# Substitutions in a minibinder for a Paenibacillus copper amine oxidase-like N-terminal domain-containing protein

Target sequence: MMGLRSKVGMGLLAMTLLVPTMASAAEETTTDSSTTVVVNGTEFPAVKNMTITMWLGSMVMDINGERTVTMDVVPEIINQMTYVPLKYFADAIGAELTWSENGVYTTLTTDELTASFKHGDTVIMVNGAEVELGAYIGEKDGRTLVPIRALGSLLGWTIGYELDGTIYLTKAFK

Starting binder sequence: VIVFEDLDVRGKTIWEVVREIMRRVRAEAGADSDDLGFDAEAIRALKDHLRRRYPGLTADPPPQ

Computed backbone of the complex, before any changes:
Amino acid sequence: MMGLRSKVGMGLLAMTLLVPTMASAAEETTTDSSTTVVVNGTEFPAVKNMTITMWLGSMVMDINGERTVTMDVVPEIINQMTYVPLKYFADAIGAELTWSENGVYTTLTTDELTASFKHGDTVIMVNGAEVELGAYIGEKDGRTLVPIRALGSLLGWTIGYELDGTIYLTKAFK
Amino acid sequence: VIVFEDLDVRGKTIWEVVREIMRRVRAEAGADSDDLGFDAEAIRALKDHLRRRYPGLTADPPPQ
Repeated sequence: MMGLRSKVGMGLLAMTLLVPTMASAAEETTTDSSTTVVVNGTEFPAVKNMTITMWLGSMVMDINGERTVTMDVVPEIINQMTYVPLKYFADAIGAELTWSENGVYTTLTTDELTASFKHGDTVIMVNGAEVELGAYIGEKDGRTLVPIRALGSLLGWTIGYELDGTIYLTKAFK
Repeated sequence: VIVFEDLDVRGKTIWEVVREIMRRVRAEAGADSDDLGFDAEAIRALKDHLRRRYPGLTADPPPQ
């Protein structure tokens, strides 16, 4: 019961979406944290996040609109699911990949969780608990391929697709 | 509020224009805004908007 919202929010409705004021004013010291981007008169909300973009059949991965990485295997559809190379996804999100001594298990470690799995697994270990992926951990050309919707969602990433083969991976900070 | 009205899209893909918008938003929003961007829904909406507004834009993927 967050009662403060029901009392306060009503007075603030009209103010934020109609501020066309440009930056040239003496000081843009408005303290509101709202960030809106307007492109040709259409509004798009900006949020604190990270965005990774890949394309089916392309070796290109874009990280946060700022750097491009060339991958050595491409994202592809396997069994009607989108698979991406684990190494590059892990590198982009800052996760660590390690291998068991016998090379059978891969461990992926982020700030939030540790996942352990092997090729062919449809159930993986996440923070010591079994989690069903609904798809298997694959391999191609010496790279582990992962079902990105299943694994990305476990890691807190939102996955989007376009008809042209574009794959978006986004995660909000804060 | 950050406004874009006169985008130079000549010879660019939709992805390249979205990247440029992201970079300029971060630059204009200041030091604490290096991690500003768009979630997937906003990116899709922005790409749809750009396709309609600039029908000559080339499709993704990037040329490399």

All structures and outcomes here are computed, with the effect of each substitution inferred from a predicted complex rather than measured.

## Aspartate 35 to tryptophan

This variant scores below the incumbent, which is the starting binder. In a binder loop, Asp35 packs against target Lys48 and Phe173 and forms a backbone hydrogen bond with target Asn49. Tryptophan keeps the packing and reaches target Val47, but the backbone bond disappears and the binder shifts. The bulky ring may gain its contact at the expense of the loop's alignment.

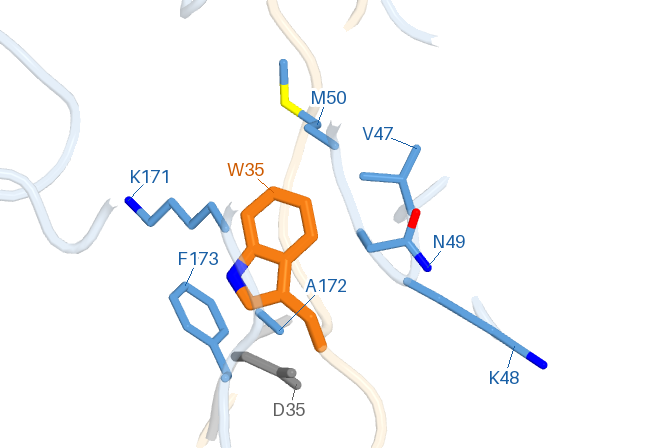
Aspartate 35 to tryptophan near target Lys48, Asn49 and Phe173, with the old binder overlaid on the new pose (old side chain gray, new orange, target residues blue). Each close-up shows one of several predicted models, with close polar atoms joined by dashes; the text follows the consensus of the predictions, so the two can differ.

## Tryptophan 15 to tyrosine and arginine 53 to threonine

The pair is predicted to be neutral and is not kept. On the binder's first helix, Tyr15 rests against target Trp55 and Asp62 as tryptophan does, and its hydroxyl adds a hydrogen bond to Asp62. Thr53, on the second helix, preserves arginine's packing against target Asn40. Binder His49 loses its bond to Asn40, so the changes may offset each other.

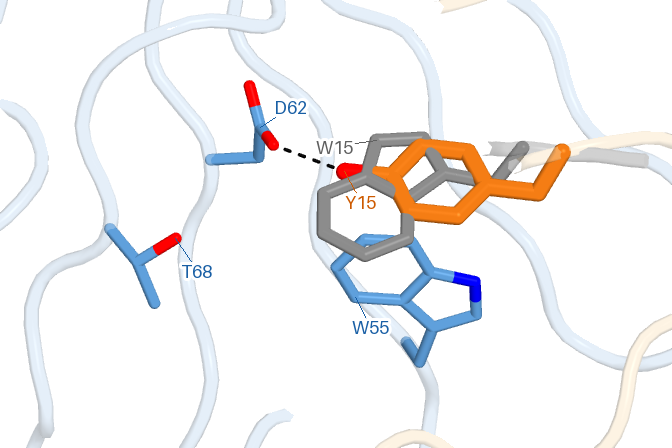
Tryptophan 15 to tyrosine beside target Trp55 and Asp62.

## Alanine 45 to histidine and aspartate 60 to glutamate

Computed binding stays level, and the incumbent stands. Binder His45, like alanine, lies against target Phe44. Loop residue Asp60 sits near the similarly charged target Asp164, whereas Glu60 only brushes target Trp55. Any relief of repulsion brings no net gain in this pairing.

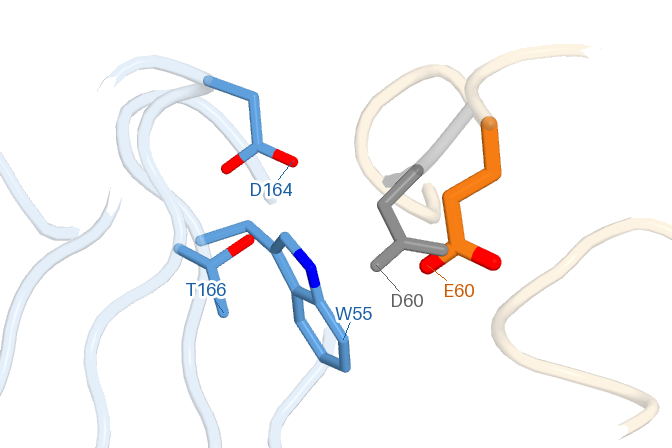
Aspartate 60 to glutamate with target Trp55, Asp164 and Thr166.

## Glycine 37 to serine and phenylalanine 38 to leucine

Predicted affinity increases, and this variant becomes the incumbent. Both positions lie in the loop between the binder's helices. Ser37 retains glycine's backbone bond with target Val47 and adds a hydrogen bond to target Asn64. Leu38 keeps the packing on target Ala46 and the backbone bond to Thr51, but gives up phenylalanine's contacts with target Val37, Phe44, Pro45 and Asn49.

Elsewhere, binder Val1, Arg19 and Ile21 gain contacts with target Thr35, Thr68 and Val39, respectively. A new polar anchor and a smaller hydrophobic group may seat the binder better, though neither substitution can be credited alone.

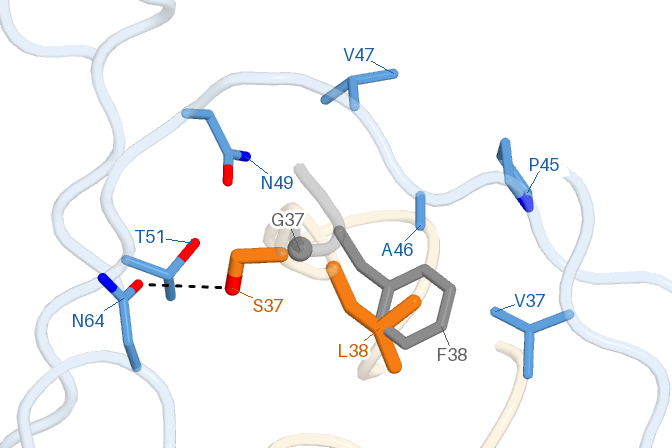
Glycine 37 to serine and phenylalanine 38 to leucine among target Ala46, Val47, Thr51 and Asn64.

## Histidine 49 to isoleucine and proline 63 to valine

The variant scores far below the incumbent. From the binder's second helix, His49 hydrogen-bonds to target Asn40, Thr42 and the Val39 backbone while packing on Val39, Thr42 and Phe44. Isoleucine has no polar side-chain atoms and retains only the Thr42 and Phe44 packing. Val63 loses proline's faint contact with target Val60. The missing histidine bonds are the more apparent explanation, but their effect is not isolated.

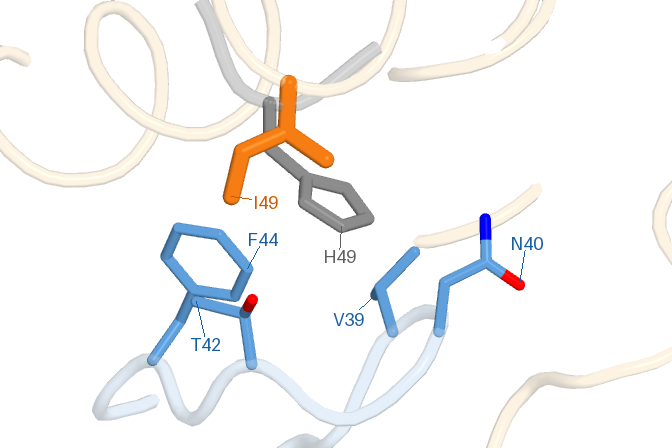
Histidine 49 to isoleucine beside target Val39, Asn40, Thr42 and Phe44.

## Valine 3 to alanine and lysine 47 to arginine

Computed binding goes down sharply. Lys47, on the binder's second helix, forms salt bridges with target Glu162 and Asp164. Arginine keeps only the Asp164 bridge and hydrogen-bonds to target Thr166 and Tyr168. In the binder's strand, Ala3 trades valine's marginal contact with target Val38 for a backbone bond with target Lys7. Lysine may fit the two acids better, although the strand substitution could also be responsible.

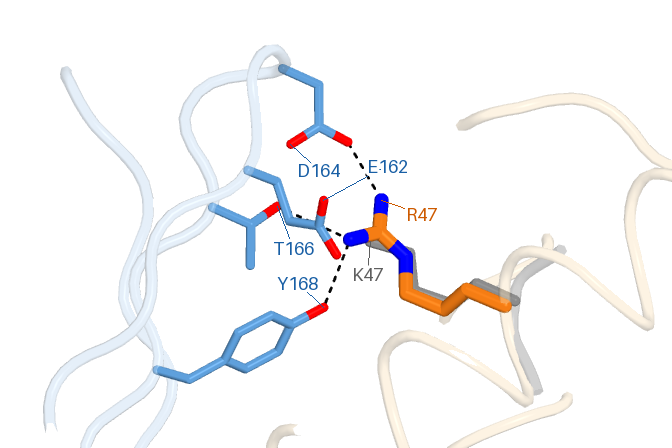
Lysine 47 to arginine among target Glu162, Asp164, Thr166 and Tyr168.

## Alanine 29 to arginine and leucine 38 to tryptophan

Together these are predicted to be strongly deleterious. Binder Ala29 has no stable partner, while Arg29 reaches from the first helix to bond with target Thr35. Trp38 adds packing on target Val37, Phe44 and Pro45, plus hydrogen bonds to the latter two backbones. Meanwhile, binder Val1, Met22 and Ala42 lose contacts. The two large side chains may disturb the wider fit despite their local gains.

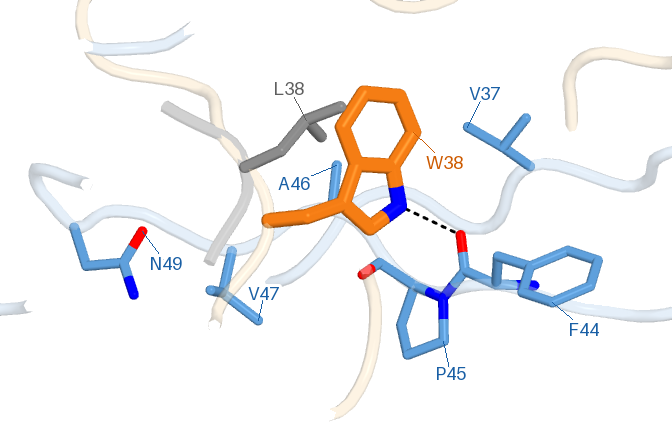
Leucine 38 to tryptophan near target Val37, Phe44, Pro45 and Ala46.

## Isoleucine 43 to proline and tyrosine 54 to arginine

Predicted affinity decreases steeply, and the binder can no longer be placed reliably. In the incumbent, helical Ile43 packs on target Tyr168, and loop residue Tyr54 hydrogen-bonds to target Asn40. Proline lacks the backbone hydrogen that a helix needs, while arginine replaces a rigid ring with a flexible charge. Either could be damaging.

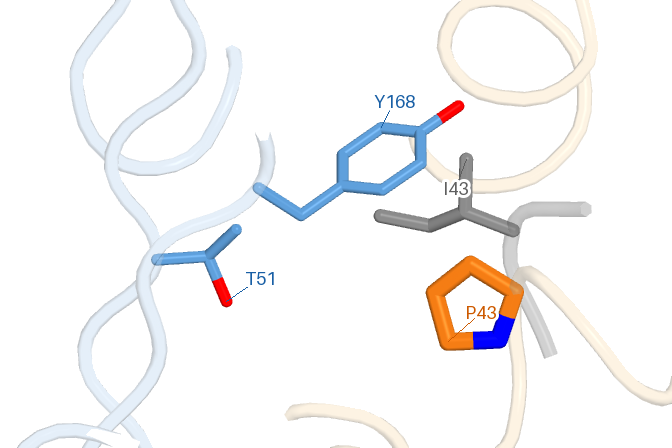
Isoleucine 43 to proline with target Thr51 and Tyr168.

## Proline 62 to methionine

This substitution scores level with the incumbent and is not retained. Near the binder's C-terminus, both side chains pack on target Trp55, which suggests that this contact accepts more than one nonpolar shape.

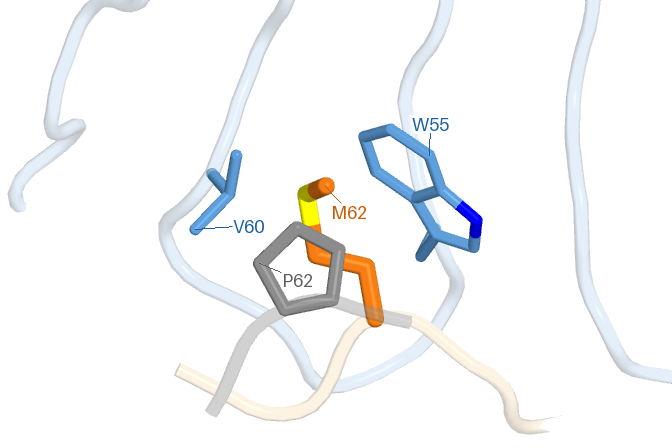
Proline 62 to methionine near target Trp55 and Val60, with the old binder overlaid on the new pose.

## Leucine 50 to methionine

Computed binding goes up, and Met50 is carried forward. Both side chains only graze target Val39 from the binder's second helix, so direct contact does not explain the gain. Elsewhere, binder Ser37 and Leu38 gain hydrogen bonds to target Asn49, and Ile43 gains packing on target Thr51, while binder His49 loses its bonds to target Asn40 and Thr42. The flexible methionine may let the helix and loop settle differently.

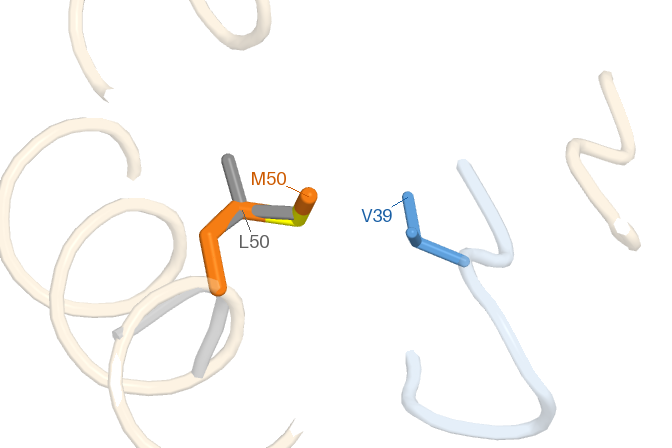
Leucine 50 to methionine beside target Val39.

## Leucine 36 to isoleucine

Predicted affinity is essentially unchanged, so the incumbent remains. In the binder's central loop, isoleucine preserves leucine's packing on target Ser34, Val47 and Lys48 and adds Ala46. These similarly sized hydrophobic side chains appear interchangeable in this setting.

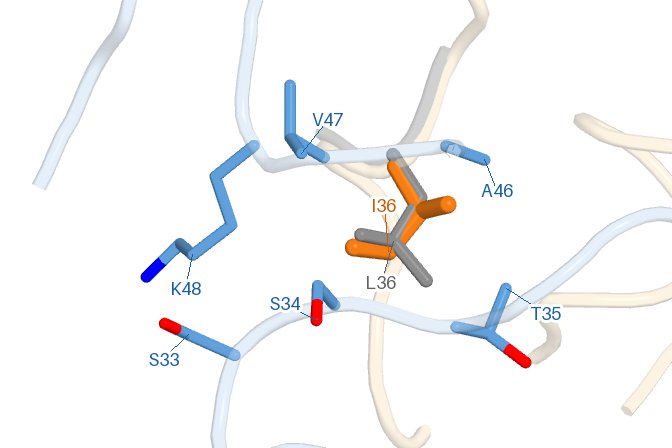
Leucine 36 to isoleucine among target Ser34, Ala46, Val47 and Lys48.

## Tyrosine 54 to arginine

On its own, this substitution scores far below the incumbent and again leaves the binding pose uncertain. It therefore needs no help from a proline at position 43. Binder Tyr54 hydrogen-bonds to target Asn40, and its ring may also support the binder's fold, although the contacts cannot establish that.

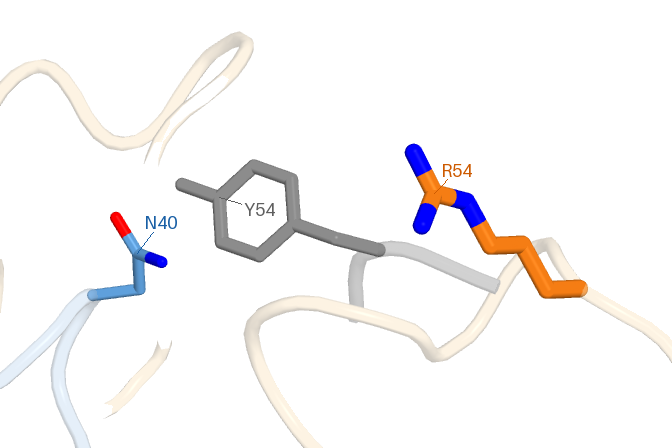
Tyrosine 54 to arginine near target Asn40, with the variant overlaid on the earlier design's pose.

## Lysine 47 to leucine

The substitution is predicted to be strongly deleterious. Binder Leu47 packs on target Glu162 and Tyr168 but cannot form lysine's salt bridges to Glu162 and Asp164. Binder Arg44 and Arg51 pick up bridges to those acids without rescuing the variant. Taken with the Arg47 variant, this suggests that the placement of the positive charge matters.

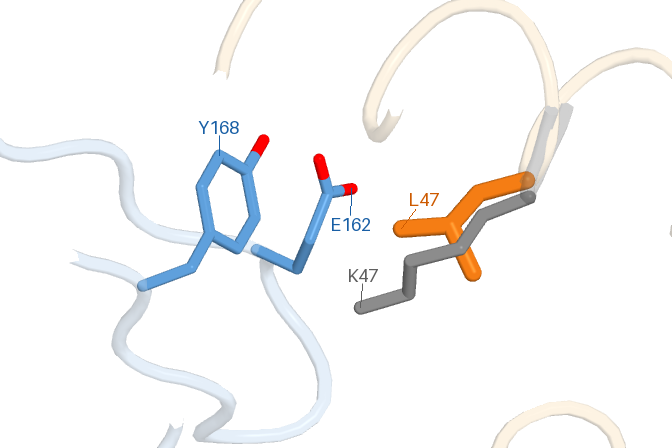
Lysine 47 to leucine near target Glu162 and Tyr168, with the old binder overlaid on the new pose.

## Aspartate 35 to serine and aspartate 60 to proline

Computed binding goes down by a wide margin. Binder Ser35 keeps the backbone bond with target Asn49 but loses the packing on target Lys48 and Phe173, and neighboring Ser37 and Leu38 lose their bonds to Asn49. Pro60 removes the like charge near target Asp164 and makes no lasting contact. A loosened central loop is a plausible cause, though proline could also contribute.

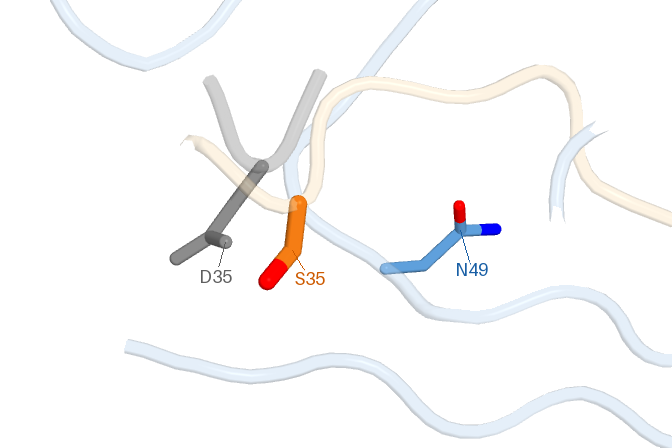
Aspartate 35 to serine beside target Asn49, with the old binder overlaid on the new pose.

## Aspartate 32 to histidine and leucine 36 to isoleucine

The pair scores above the incumbent and replaces it. Binder Ile36 packs on target Ser34, Ala46 and Val47, while both it and Asp35 lose contact with target Lys48. Neither aspartate nor histidine at position 32, in the first helix, touches the target consistently. Since Ile36 alone is predicted to be neutral, the gain appears to require His32, by itself or in combination. The contacts do not show why.

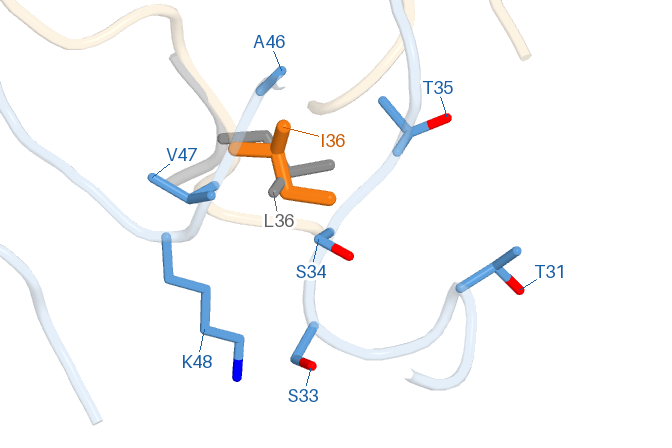
Leucine 36 to isoleucine with target Ser34, Ala46, Val47 and Lys48.

## Alanine 40 to methionine

Predicted affinity holds steady, and alanine stays. From the binder's second helix, Met40 extends alanine's contact with target Tyr168 to Gly160 and Thr170. There seems to be room for a longer side chain, but filling it brings no net benefit.

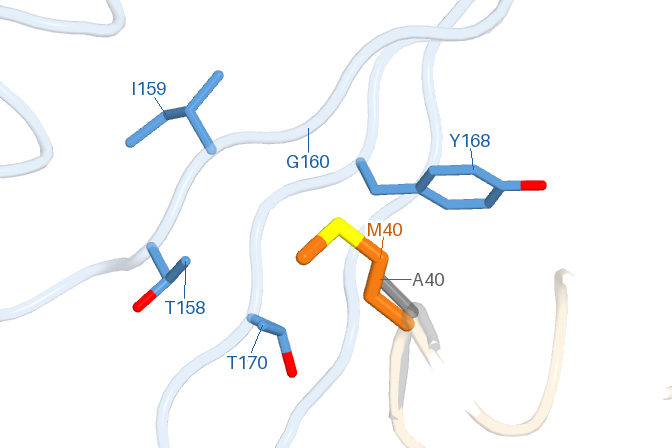
Alanine 40 to methionine beside target Gly160, Tyr168 and Thr170.

## Isoleucine 2 to leucine and phenylalanine 4 to arginine

This variant scores far below the incumbent. Binder Ile2 and Phe4 pair backbone to backbone with the target strand at Thr36, Val38 and Asn40, and Phe4 packs on target Val37 and Val39. Leu2 merely packs on Thr36 and Val38, Arg4 hardly reaches Val38, and the binder shifts as the strand pairing is lost. Arginine is a poor match for the two valines, and leucine favors strands less than isoleucine does, so both may contribute.

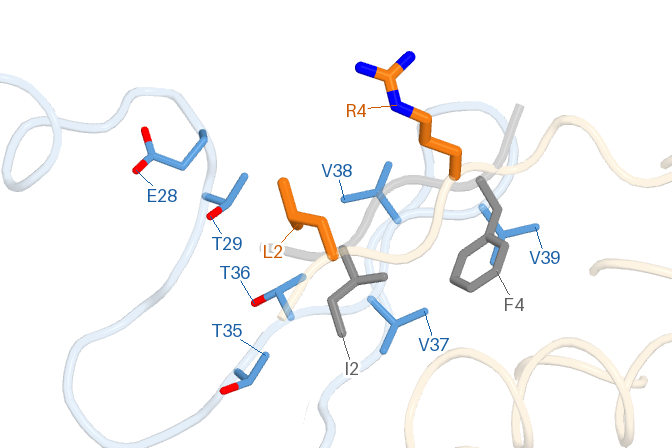
Isoleucine 2 to leucine and phenylalanine 4 to arginine along target Thr36, Val37, Val38 and Val39.

## Arginine 26 to phenylalanine and isoleucine 43 to threonine

Predicted affinity decreases greatly. On the binder's first helix, Phe26 preserves arginine's packing on target Asn64 and Glu66 but forfeits the Glu66 salt bridge. On the second, the smaller and more polar Thr43 keeps target Tyr168 but loses Thr51. Either loss could account for the drop.

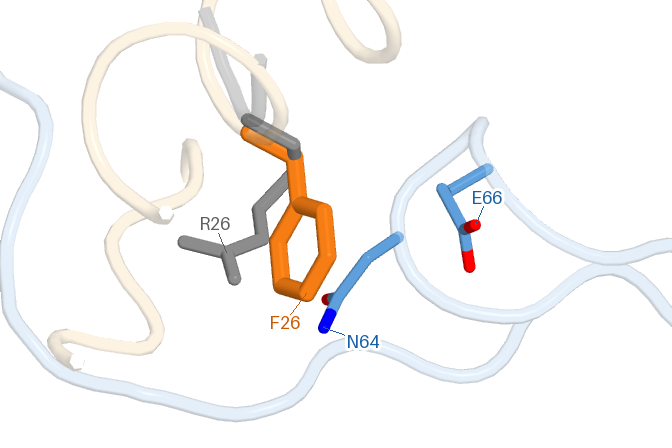
Arginine 26 to phenylalanine beside target Asn64 and Glu66.

## The final design

The best design carries His32, Ile36, Ser37, Leu38 and Met50. It scores far above the starting binder, and its interface is predicted with confidence.

Final binder sequence: VIVFEDLDVRGKTIWEVVREIMRRVRAEAGAHSDDISLDAEAIRALKDHMRRRYPGLTADPPPQ

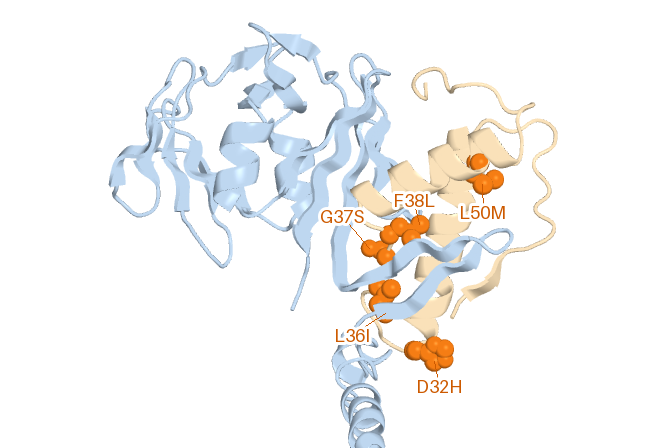
The final complex, with the target pale blue, the binder pale orange and side chains that differ from the start as orange spheres.

## What the predictions favor for this target

The predictions favor a binder strand paired with target Thr36, Val38 and Asn40, with Ile2 and a hydrophobic Phe4 covering target Val37 and Val39. They also favor a central loop bonded to target Val47, Asn49 and Thr51, with Asp35, an aliphatic residue at 36, a small polar Ser37 and a moderately sized Leu38.

On the first helix, the modelled interface uses an aromatic residue at 15 against target Trp55, with Arg19 and Arg26 facing target Asp62 and Glu66. On the second, it uses hydrophobic Ile43 against target Thr51 and Tyr168, Lys47 bridging target Glu162 and Asp164, and His49 bonding to the target Val39 backbone. Tyr54 follows at target Asn40. Met50 and, with Ile36, His32 appear to help indirectly, while positions 40 and 62 tolerate methionine.

The clearest things to avoid, each predicted to be deleterious alone, are tryptophan at 35, leucine at 47 and arginine at 54. Evidence from paired substitutions also cautions against a charge at 4, tryptophan at 38 and removing the polar groups at 26 or 49. Extra packing alone is a poor guide to computed binding here, especially when it displaces backbone bonds or salt bridges.